User: An exposed tryptophan near the N-terminus marks one edge of this site, on an SCP domain-containing protein from Salix viminalis.

The target is: MRWSSTVAAFARNYTNGLRRRCRMVHSSGPYGENLAWGSADLAGTAAVKMWVDEWRYYDYDSNSCAGGECMHYTQVVWRKSVRLGCAKVRCNNGGTIISCNYDPPGNIKGERPYEFKSSS

The starting minibinder is: MDYSDKEIFAIIAMFREPPKPQNPALNGEEVFERAMEEFGEDADYFKTTLELIREGKIKVKIV

Predicted structure:
């Protein structure tokens, strides 16, 4: 995975448009997208933690979520997504929106985020 | 890339390391502990943010 200035610029431009209303609305753009919101300043690392903490709900054997949502985590670890770009914006009301975008998009129905086999 | 972008990238990259033979899912707490040890100064900012969230002083949501 590599940082992409093209993907990051997309994330920057989109989140700048969210500042006035400060609502998490997915961009419907060409990328996979994880969004986070905080009522005040929010560290980017805290956003990543909230997304990846869903690891506990992901069941690899069935490739499904159990006990909660897990698709933010599966997007983070999506092996075919090889370009990452993120942006953080401070909203007019003092809140924070953080977006990370993934290219190619992950979370394709019927596909696994990664392949794993037990050691032999 | 600014300083917070480097941390976001580094943490996400750690979760995307090749799968280990023993465990198909990573323990997120373990990965974050290792990342925070590596980045030092931003660990305080991160820990403060988590504390404020836990105390209910910052409300958070993901989509």
């Amino acid at each position: 995975m590599r940082w992409s200035s093209t993907v990051a610029a997309f994330a920057r431009n989109y989140t700048n448009g969210l500042r006035r209303r400060c609502r998490m609305v997915h961009s419907s753009g060409p990328y996979g997208e994880n969004l986070a919101w905080g009522s005040a300043d929010l560290a980017g690392t805290a956003a990543v933690k909230m997304w990846v903490d869903e690891w506990r709900y992901y069941d690899y054997d069935s490739n499904s979520c159990a006990g909660g949502e897990c698709m933010h985590y599966t997007q983070v670890v999506w092996r075919k997504s090889v370009r990452l770009g993120c942006a953080k914006v401070r909203c007019n009301n003092g809140g924070t929106i953080i977006s990370c975008n993934y290219d190619p998009p992950g979370n394709i129905k019927g596909e696994r985020p990664y392949e794993f086999k037990s050691s032999s | 890339m600014d300083y917070s972008d480097k941390e976001i990238f580094a943490i996400i990259a750690m979760f995307r390391e090749p799968p280990k033979p023993q465990n198909p899912a990573l323990n997120g707490e373990e990965v974050f502990e290792r990342a925070m040890e590596e980045f030092g100064e931003d660990a305080d900012y991160f820990k403060t943010t988590l504390e404020l969230i836990r105390e209910g002083k910052i409300k958070v949501k993901i989509v």

How do they fit together?

Expert: All structures and binding effects here are computed predictions, and none is measured. The binder's first helix lies across target Trp3, Val48, Val76 and Leu84. Its second and third helices meet the target helix bearing Lys49, and its final strand pairs with the target backbone around Trp37. Each mutant is built on the baseline, the best design so far, and mutations carry forward only when the mutant beats it.

User: Binder Arg16 hydrogen-bonds to the target backbone around Trp78, while Phe32, Ile58 and Val60 touch target Lys49, Ala40 and Met50, respectively. Is combining Arg16Gln, Phe32Tyr, Ile58Phe and Val60Met harmful or helpful?

Expert: Very harmful, the prediction suggests. No reliable binding pose emerges. Shorter, neutral glutamine may fail to replace arginine's hydrogen bonds, but any of the four mutations could be responsible.

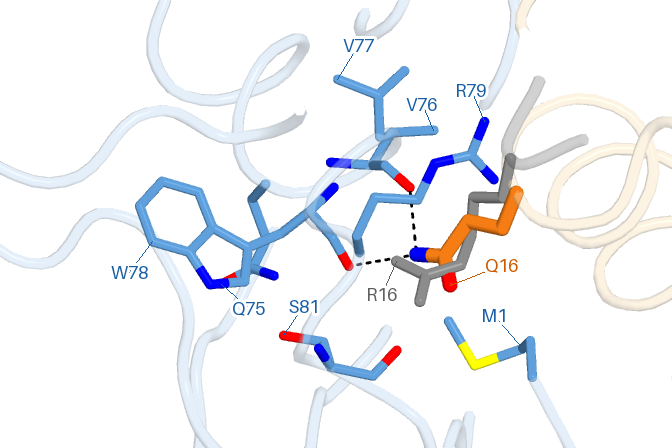
Binder Arg16Gln, old side chain gray and new orange, with target residues including Val76, Trp78 and Ser81 in blue. The close-ups each come from a single predicted structure, whose polar contacts are dashed; a bond that most other predictions lack is treated as absent in the text.

User: Binder Ile8 rests against target Gly44, Val48 and Cys86. Does the Ile8His, Phe32Ser mutant outperform the baseline?

Expert: No, it is predicted to underperform. Neither new residue keeps a stable contact, and binder Arg16 loses its bond to target Val76. Polar replacements probably give up useful hydrophobic packing.

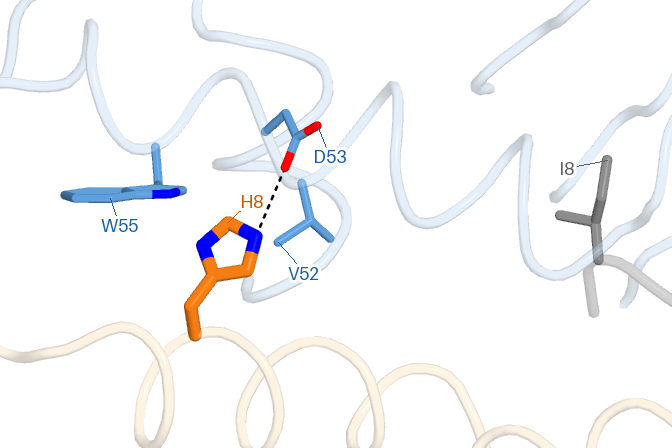
Binder Ile8His, with the old binder overlaid on the new pose, and target Val52, Asp53 and Trp55.

User: Binder Asp5 touches target Trp3, Ala13 has no lasting contact, and Lys20 grazes target Phe116. Is binding gained or reduced with Asp5Glu, Ala13Asn and Lys20Arg?

Expert: Gained, in the prediction, so all three carry forward. The longer Glu5 keeps its contact and forms a salt bridge with target Arg12, while Asn13 hydrogen-bonds to the backbone of target Met1. Either could explain the gain; Arg20 finds no regular partner.

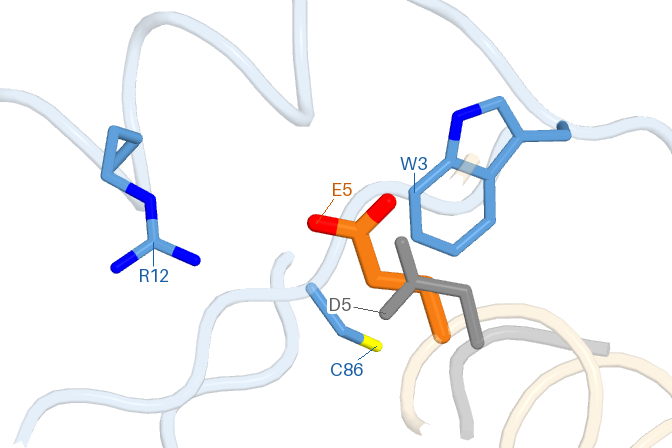
Binder Asp5Glu with target Trp3, Arg12 and Cys86.

User: Ile8Lys alters that hydrophobic first-helix contact, and Ala25Ile a loop residue touching target Trp55. Compared with the baseline, does binding improve?

Expert: No, predicted binding declines. Ile25 keeps its contact, but Lys8 holds none, the pose shifts and the Glu5 salt bridge disappears. A charge probably suits this nonpolar patch poorly.

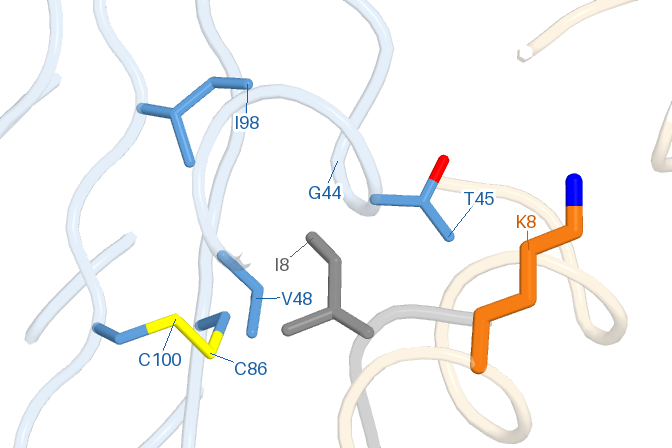
Binder Ile8Lys with target Gly44, Val48 and Cys86.

User: Binder Phe9 lies against target Arg2 and Trp3, and Ile53 brushes target Leu42. Is Phe9His with Ile53Thr harmful or helpful?

Expert: Harmful, by prediction. His9 hydrogen-bonds to the target backbone at Met1 and Trp3, but Thr53 disengages and binder Tyr45 loses its bond to target Lys88. The new bonds may not repay those losses.

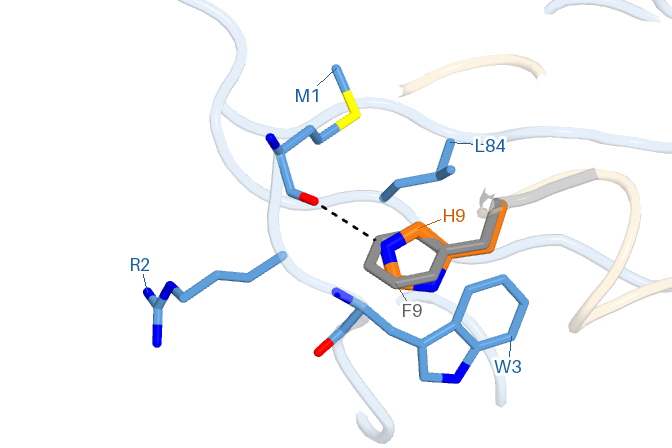
Binder Phe9His with target Met1, Arg2, Trp3 and Leu84.

User: Binder Ile11 touches target Thr45 and Val48; Lys61, on the strand, meets target Met24 and Trp37. Does Ile11Leu with Lys61Glu outperform the baseline?

Expert: No, they are expected to perform alike. Both positions keep their contacts. Position 61 pairs through its backbone, which may explain why reversing the charge is tolerated.

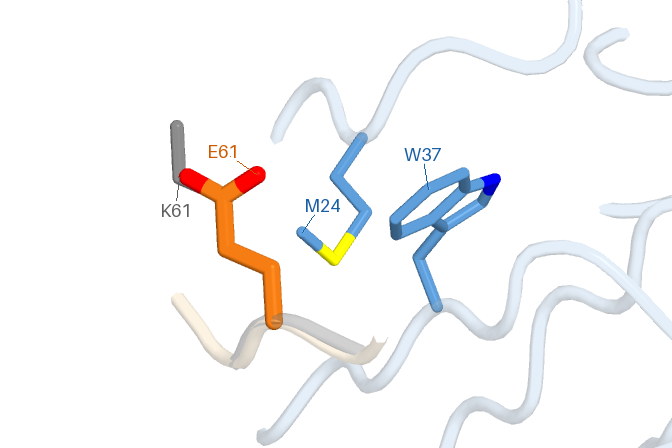
Binder Lys61Glu with target Met24 and Trp37.

User: Is binding gained or reduced with Lys61Trp at that strand position, plus Arg20Leu at a loop residue lacking stable contacts?

Expert: Neither; predicted binding is unchanged. Leu20 reaches target Tyr114, and Trp61 leaves target Met24 but retains the backbone pairing, which again seems to matter more than the side chain.

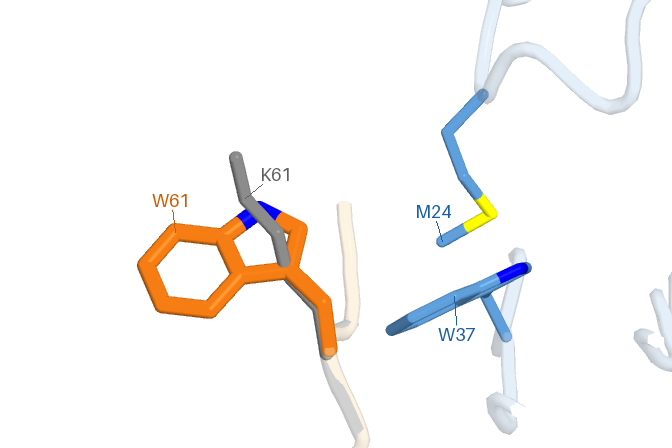
Binder Lys61Trp with target Met24 and Trp37.

User: Just before the strand, binder Ile58 touches target Ala40, and Lys59 meets target Trp37 and Ser39. Do Ile58Lys, Lys59Ile and Lys61Val improve on the baseline?

Expert: No, modelled binding declines. The pairing survives and Lys58 bonds to the backbone of target Asp41, but it leaves Ala40, and binder Tyr45 loses its bond to target Lys88. Those losses may outweigh the additions.

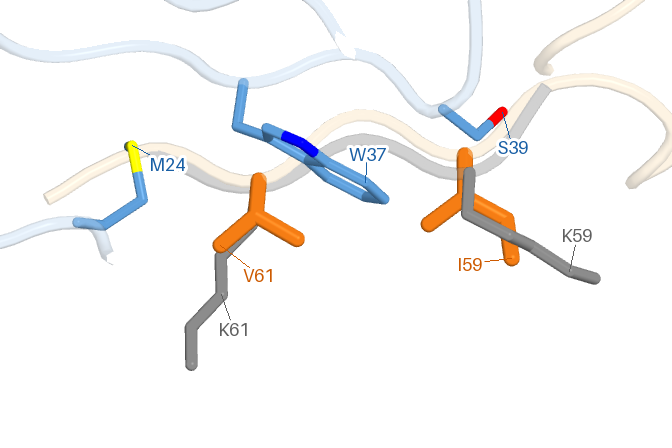
Binder Lys59Ile and Lys61Val with target Met24, Trp37 and Ser39.

User: Binder Phe46, in the third helix, covers target Thr45, Ala46 and Lys49, while Lys57 skims target Ser39. Is Phe46Leu with Lys57Val harmful or helpful?

Expert: Neither, according to the prediction. Leu46 keeps target Thr45 and Ala46, and Val57 stays peripheral, so the aromatic ring seems dispensable.

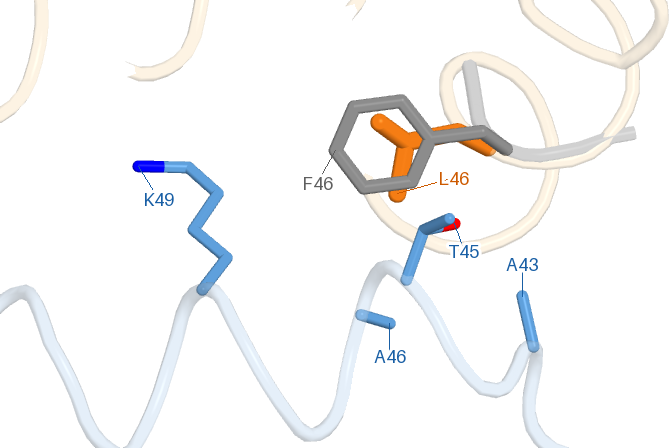
Binder Phe46Leu with target Thr45, Ala46 and Lys49.

User: Binder Ala25 touches target Trp55, Phe32 meets target Val48 and Lys49, and Ile53 grazes target Leu42. Does the Ala25Ile, Phe32Trp, Ile53Phe mutant outperform the baseline?

Expert: No, it is predicted to underperform. Ile25 keeps its partner, Trp32 trades target Val48 for Thr45, and Phe53 disengages. Contacts with target Ala40 and Ala43 also drop away, so the extra bulk may disturb the fit.

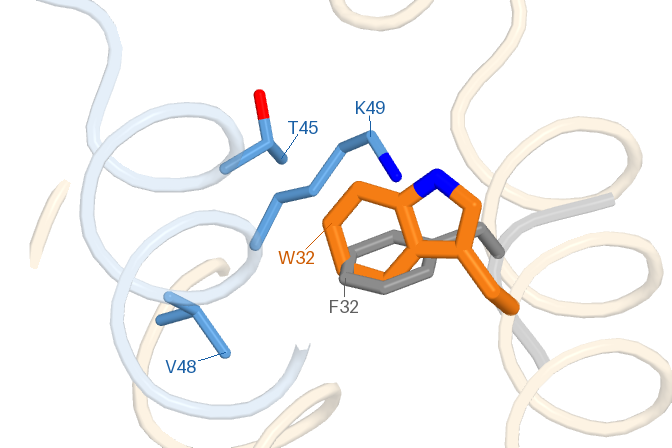
Binder Phe32Trp with target Thr45, Val48 and Lys49.

User: Binder Ile11 sits on target Thr45 and Val48, and Ile58 on target Ala40. Is binding gained or reduced with Ile11Leu and Ile58Leu?

Expert: Gained, as modelled, and both join the baseline. Leu11 keeps the same partners, while Leu58 spreads over target Gly38, Ser39 and Ala40. Its different branching may fit that loop better, though it is never tested alone.

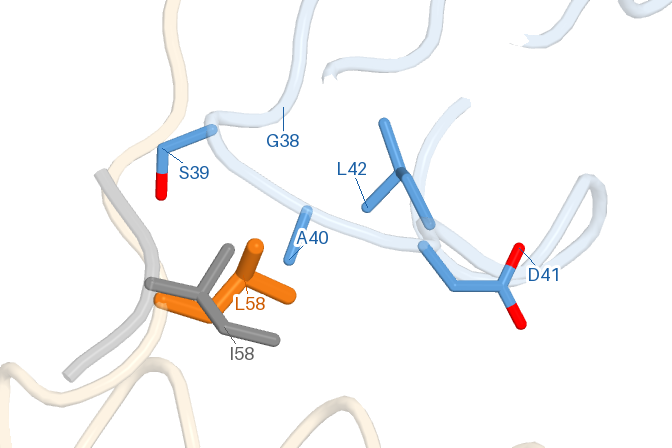
Binder Ile58Leu with target Gly38, Ser39 and Ala40.

User: Binder Phe9 touches target Arg2 and Trp3, Arg20 and Pro24 lie by target Phe116, and Gly28 has no regular partner. Do Phe9Leu, Arg20Glu, Pro24Gly and Gly28Ala improve binding?

Expert: No, predicted binding is on a par. Leu9 keeps both contacts and Ala28 reaches target Trp55, while Glu20 and Gly24 are disengaged. Gains and losses may cancel.

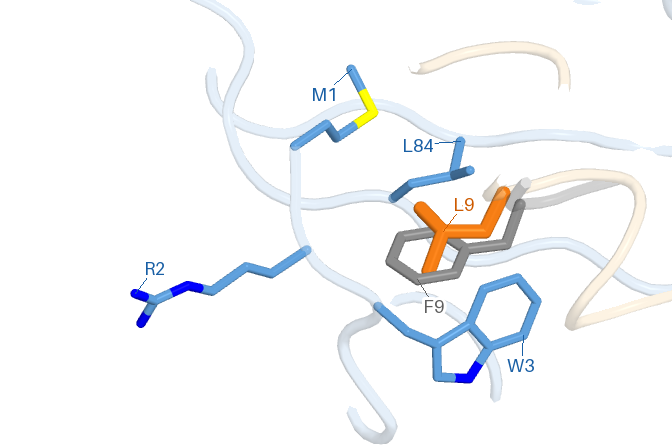
Binder Phe9Leu with target Arg2 and Trp3.

User: Binder Glu5 pairs with target Arg12, Phe15 covers target Val48 and Val52, Tyr45 bonds to target Asp41 and Lys88, and Lys57 skims target Ser39. Is combining Glu5Leu, Phe15Glu, Tyr45Leu and Lys57Gly harmful or helpful?

Expert: Harmful, the prediction indicates. Leu5 adds packing but forfeits the salt bridge, Leu45 cannot make tyrosine's hydrogen bonds, and Glu15 puts a charge against target valines. Any of these could contribute.

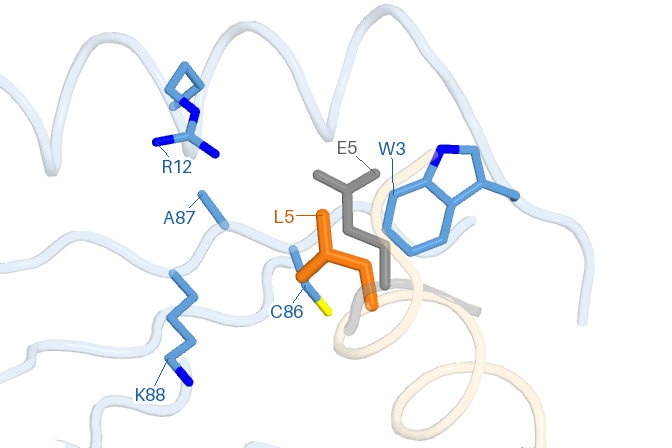
Binder Glu5Leu with target Trp3, Arg12, Cys86 and Ala87.

User: Binder Phe9 and Leu11 touch target Trp3 and Val48, respectively, while Phe32 and Leu50 meet target Lys49. Does the Phe9Leu, Leu11Met, Phe32Leu, Leu50Tyr mutant outperform the baseline?

Expert: No, it is expected to underperform. Leu9 moves from target Trp3 to Leu84, and the other three all touch target Lys49, possibly crowding it. The Glu5 salt bridge also goes.

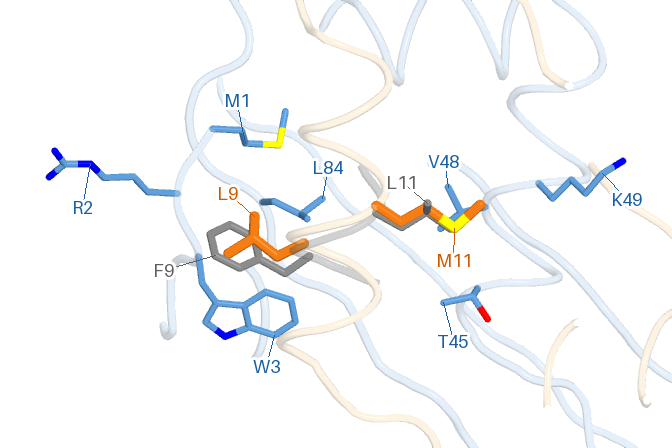
Binder Phe9Leu and Leu11Met with target Trp3, Val48, Lys49 and Leu84.

User: Binder Arg16 bonds to the backbone of target Val76, Trp78 and Ser81, Glu17 grazes target Arg79, and Gly28 lacks a partner. Is binding gained or reduced with Arg16Lys, Glu17Ala and Gly28Val?

Expert: Neither; computed binding is unchanged. Lys16 keeps the bonds to target Trp78 and Ser81, Ala17 stays marginal, and Val28 meets target Val52 and Trp55. Lysine may substitute adequately, or the valine may offset a cost.

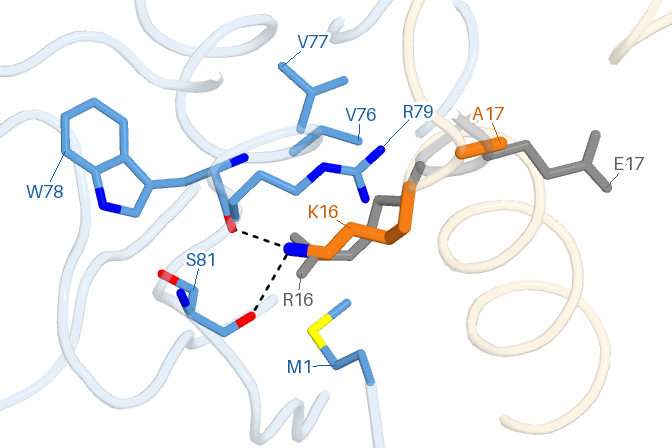
Binder Arg16Lys and Glu17Ala with target Trp78, Arg79 and Ser81.

User: Suppose Arg16Lys comes instead with Tyr45Glu, replacing the tyrosine bonded to target Asp41 and Lys88. Does binding improve over the baseline?

Expert: No, predicted binding declines. Lys16 behaves as before, but Glu45 loses both bonds and sits near the negative target Asp41, making repulsion a likely factor.

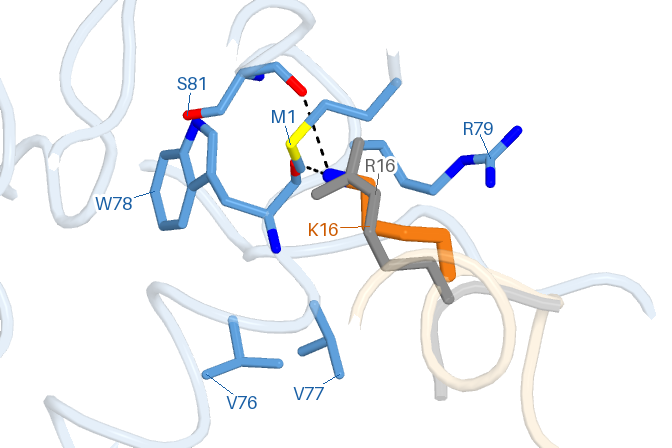
Binder Arg16Lys with target Val77, Trp78 and Ser81.

User: Binder Ile12 nestles among target Val48, Val76 and Leu84, and Phe15 covers target Val48 and Val52. Is Ile12Met with Phe15Tyr harmful or helpful?

Expert: Neither, as modelled. Tyr15 keeps both contacts, and Met12 additionally reaches target Met1, Cys100 and Tyr102. Binder Ile8 loses target Val48, however, so packing may simply be redistributed.

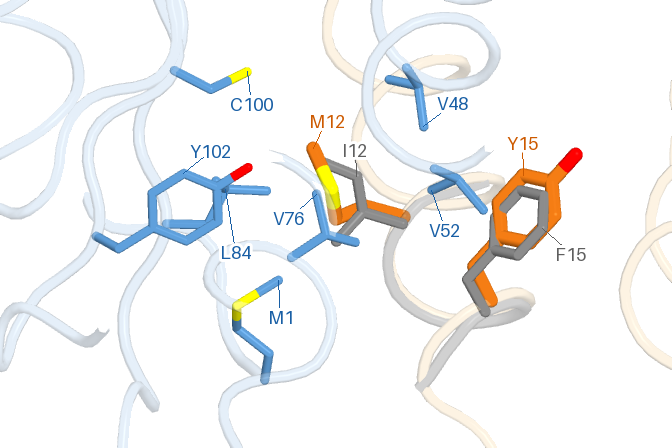
Binder Ile12Met and Phe15Tyr with target Val48, Val52, Val76 and Leu84.

User: Binder Gln22 and Gly28 lack stable contacts, Asn23 brushes target Trp55 and Phe116, and Phe46 now touches target Thr45. Does the Gln22Asn, Asn23Gly, Gly28Val, Phe46Leu mutant outperform the baseline?

Expert: Yes, it is predicted to outperform, and all four carry forward. Val28 meets target Val52 and Trp55, Leu46 covers target Thr45 and Ala46, and the loop residues only skim the surface. Added packing may help, but Gly28Val and Phe46Leu each appear in an earlier neutral mutant, so the loop or the combination could matter.

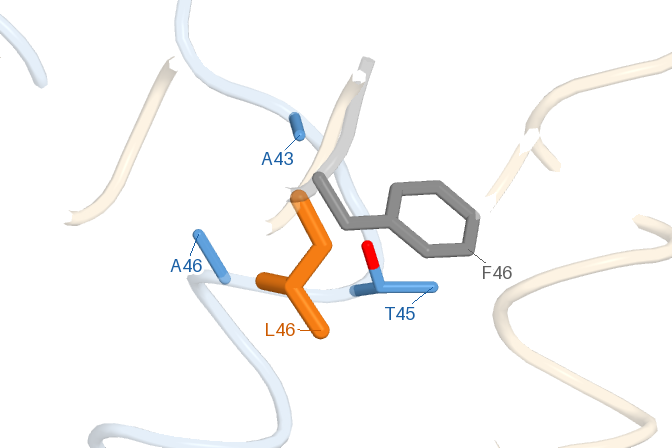
Binder Phe46Leu with target Ala43, Thr45 and Ala46.

User: Binder Asp2 has no lasting contact, and Glu7 touches target Thr45. Is binding gained or reduced with Asp2Thr and Glu7Met?

Expert: Gained, by prediction, and both are kept. Thr2 remains free and Met7 keeps the same partner, while binder Glu29 now touches target Trp55. These contacts do not clearly explain the gain.

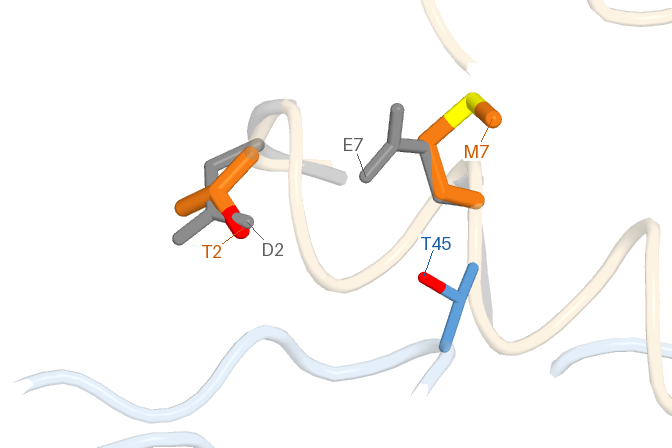
Binder Glu7Met and Asp2Thr with target Thr45.

User: Which design is best overall?

Expert: That last mutant, which is predicted to bind far better than the start: MTYSEKMIFALINMFREPPRPNGPALNVEEVFERAMEEFGEDADYLKTTLELIREGKLKVKIV

It carries Asp2Thr, Asp5Glu, Glu7Met, Ile11Leu, Ala13Asn, Lys20Arg, Gln22Asn, Asn23Gly, Gly28Val, Phe46Leu and Ile58Leu.

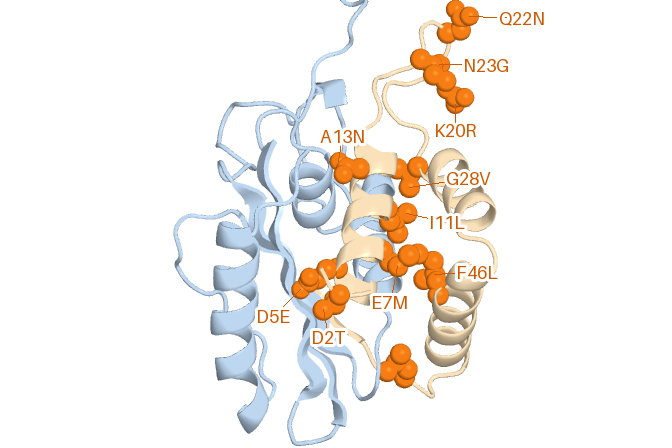
The final complex, target pale blue and binder pale orange, with side chains that differ from the start as orange spheres.

User: What does this target want from a binder?

Expert: The predictions favor a hydrophobic face on the first helix, with binder Ile8, Phe9, Leu11, Ile12 and Phe15 covering target Trp3 and the patch around Val48. Polar contacts surround it: binder Glu5 reaches target Arg12, while binder Asn13 and a positive side chain at 16 bond to exposed backbone.

Elsewhere, they favor binder Tyr45 bonded to target Asp41 and Lys88, Phe32 against target Lys49, and modest aliphatic side chains at binder positions 28, 46 and 58. The final strand keeps its backbone pairing, although position 61 accepts quite different side chains.

They disfavor polar or charged residues at binder position 8, an acid beside target Asp41, and combinations that sacrifice the bonds of Glu5, Arg16 or Tyr45. Extra bulk or extra contacts do not reliably help. Because every mutant combines mutations, these preferences for individual positions remain inferences.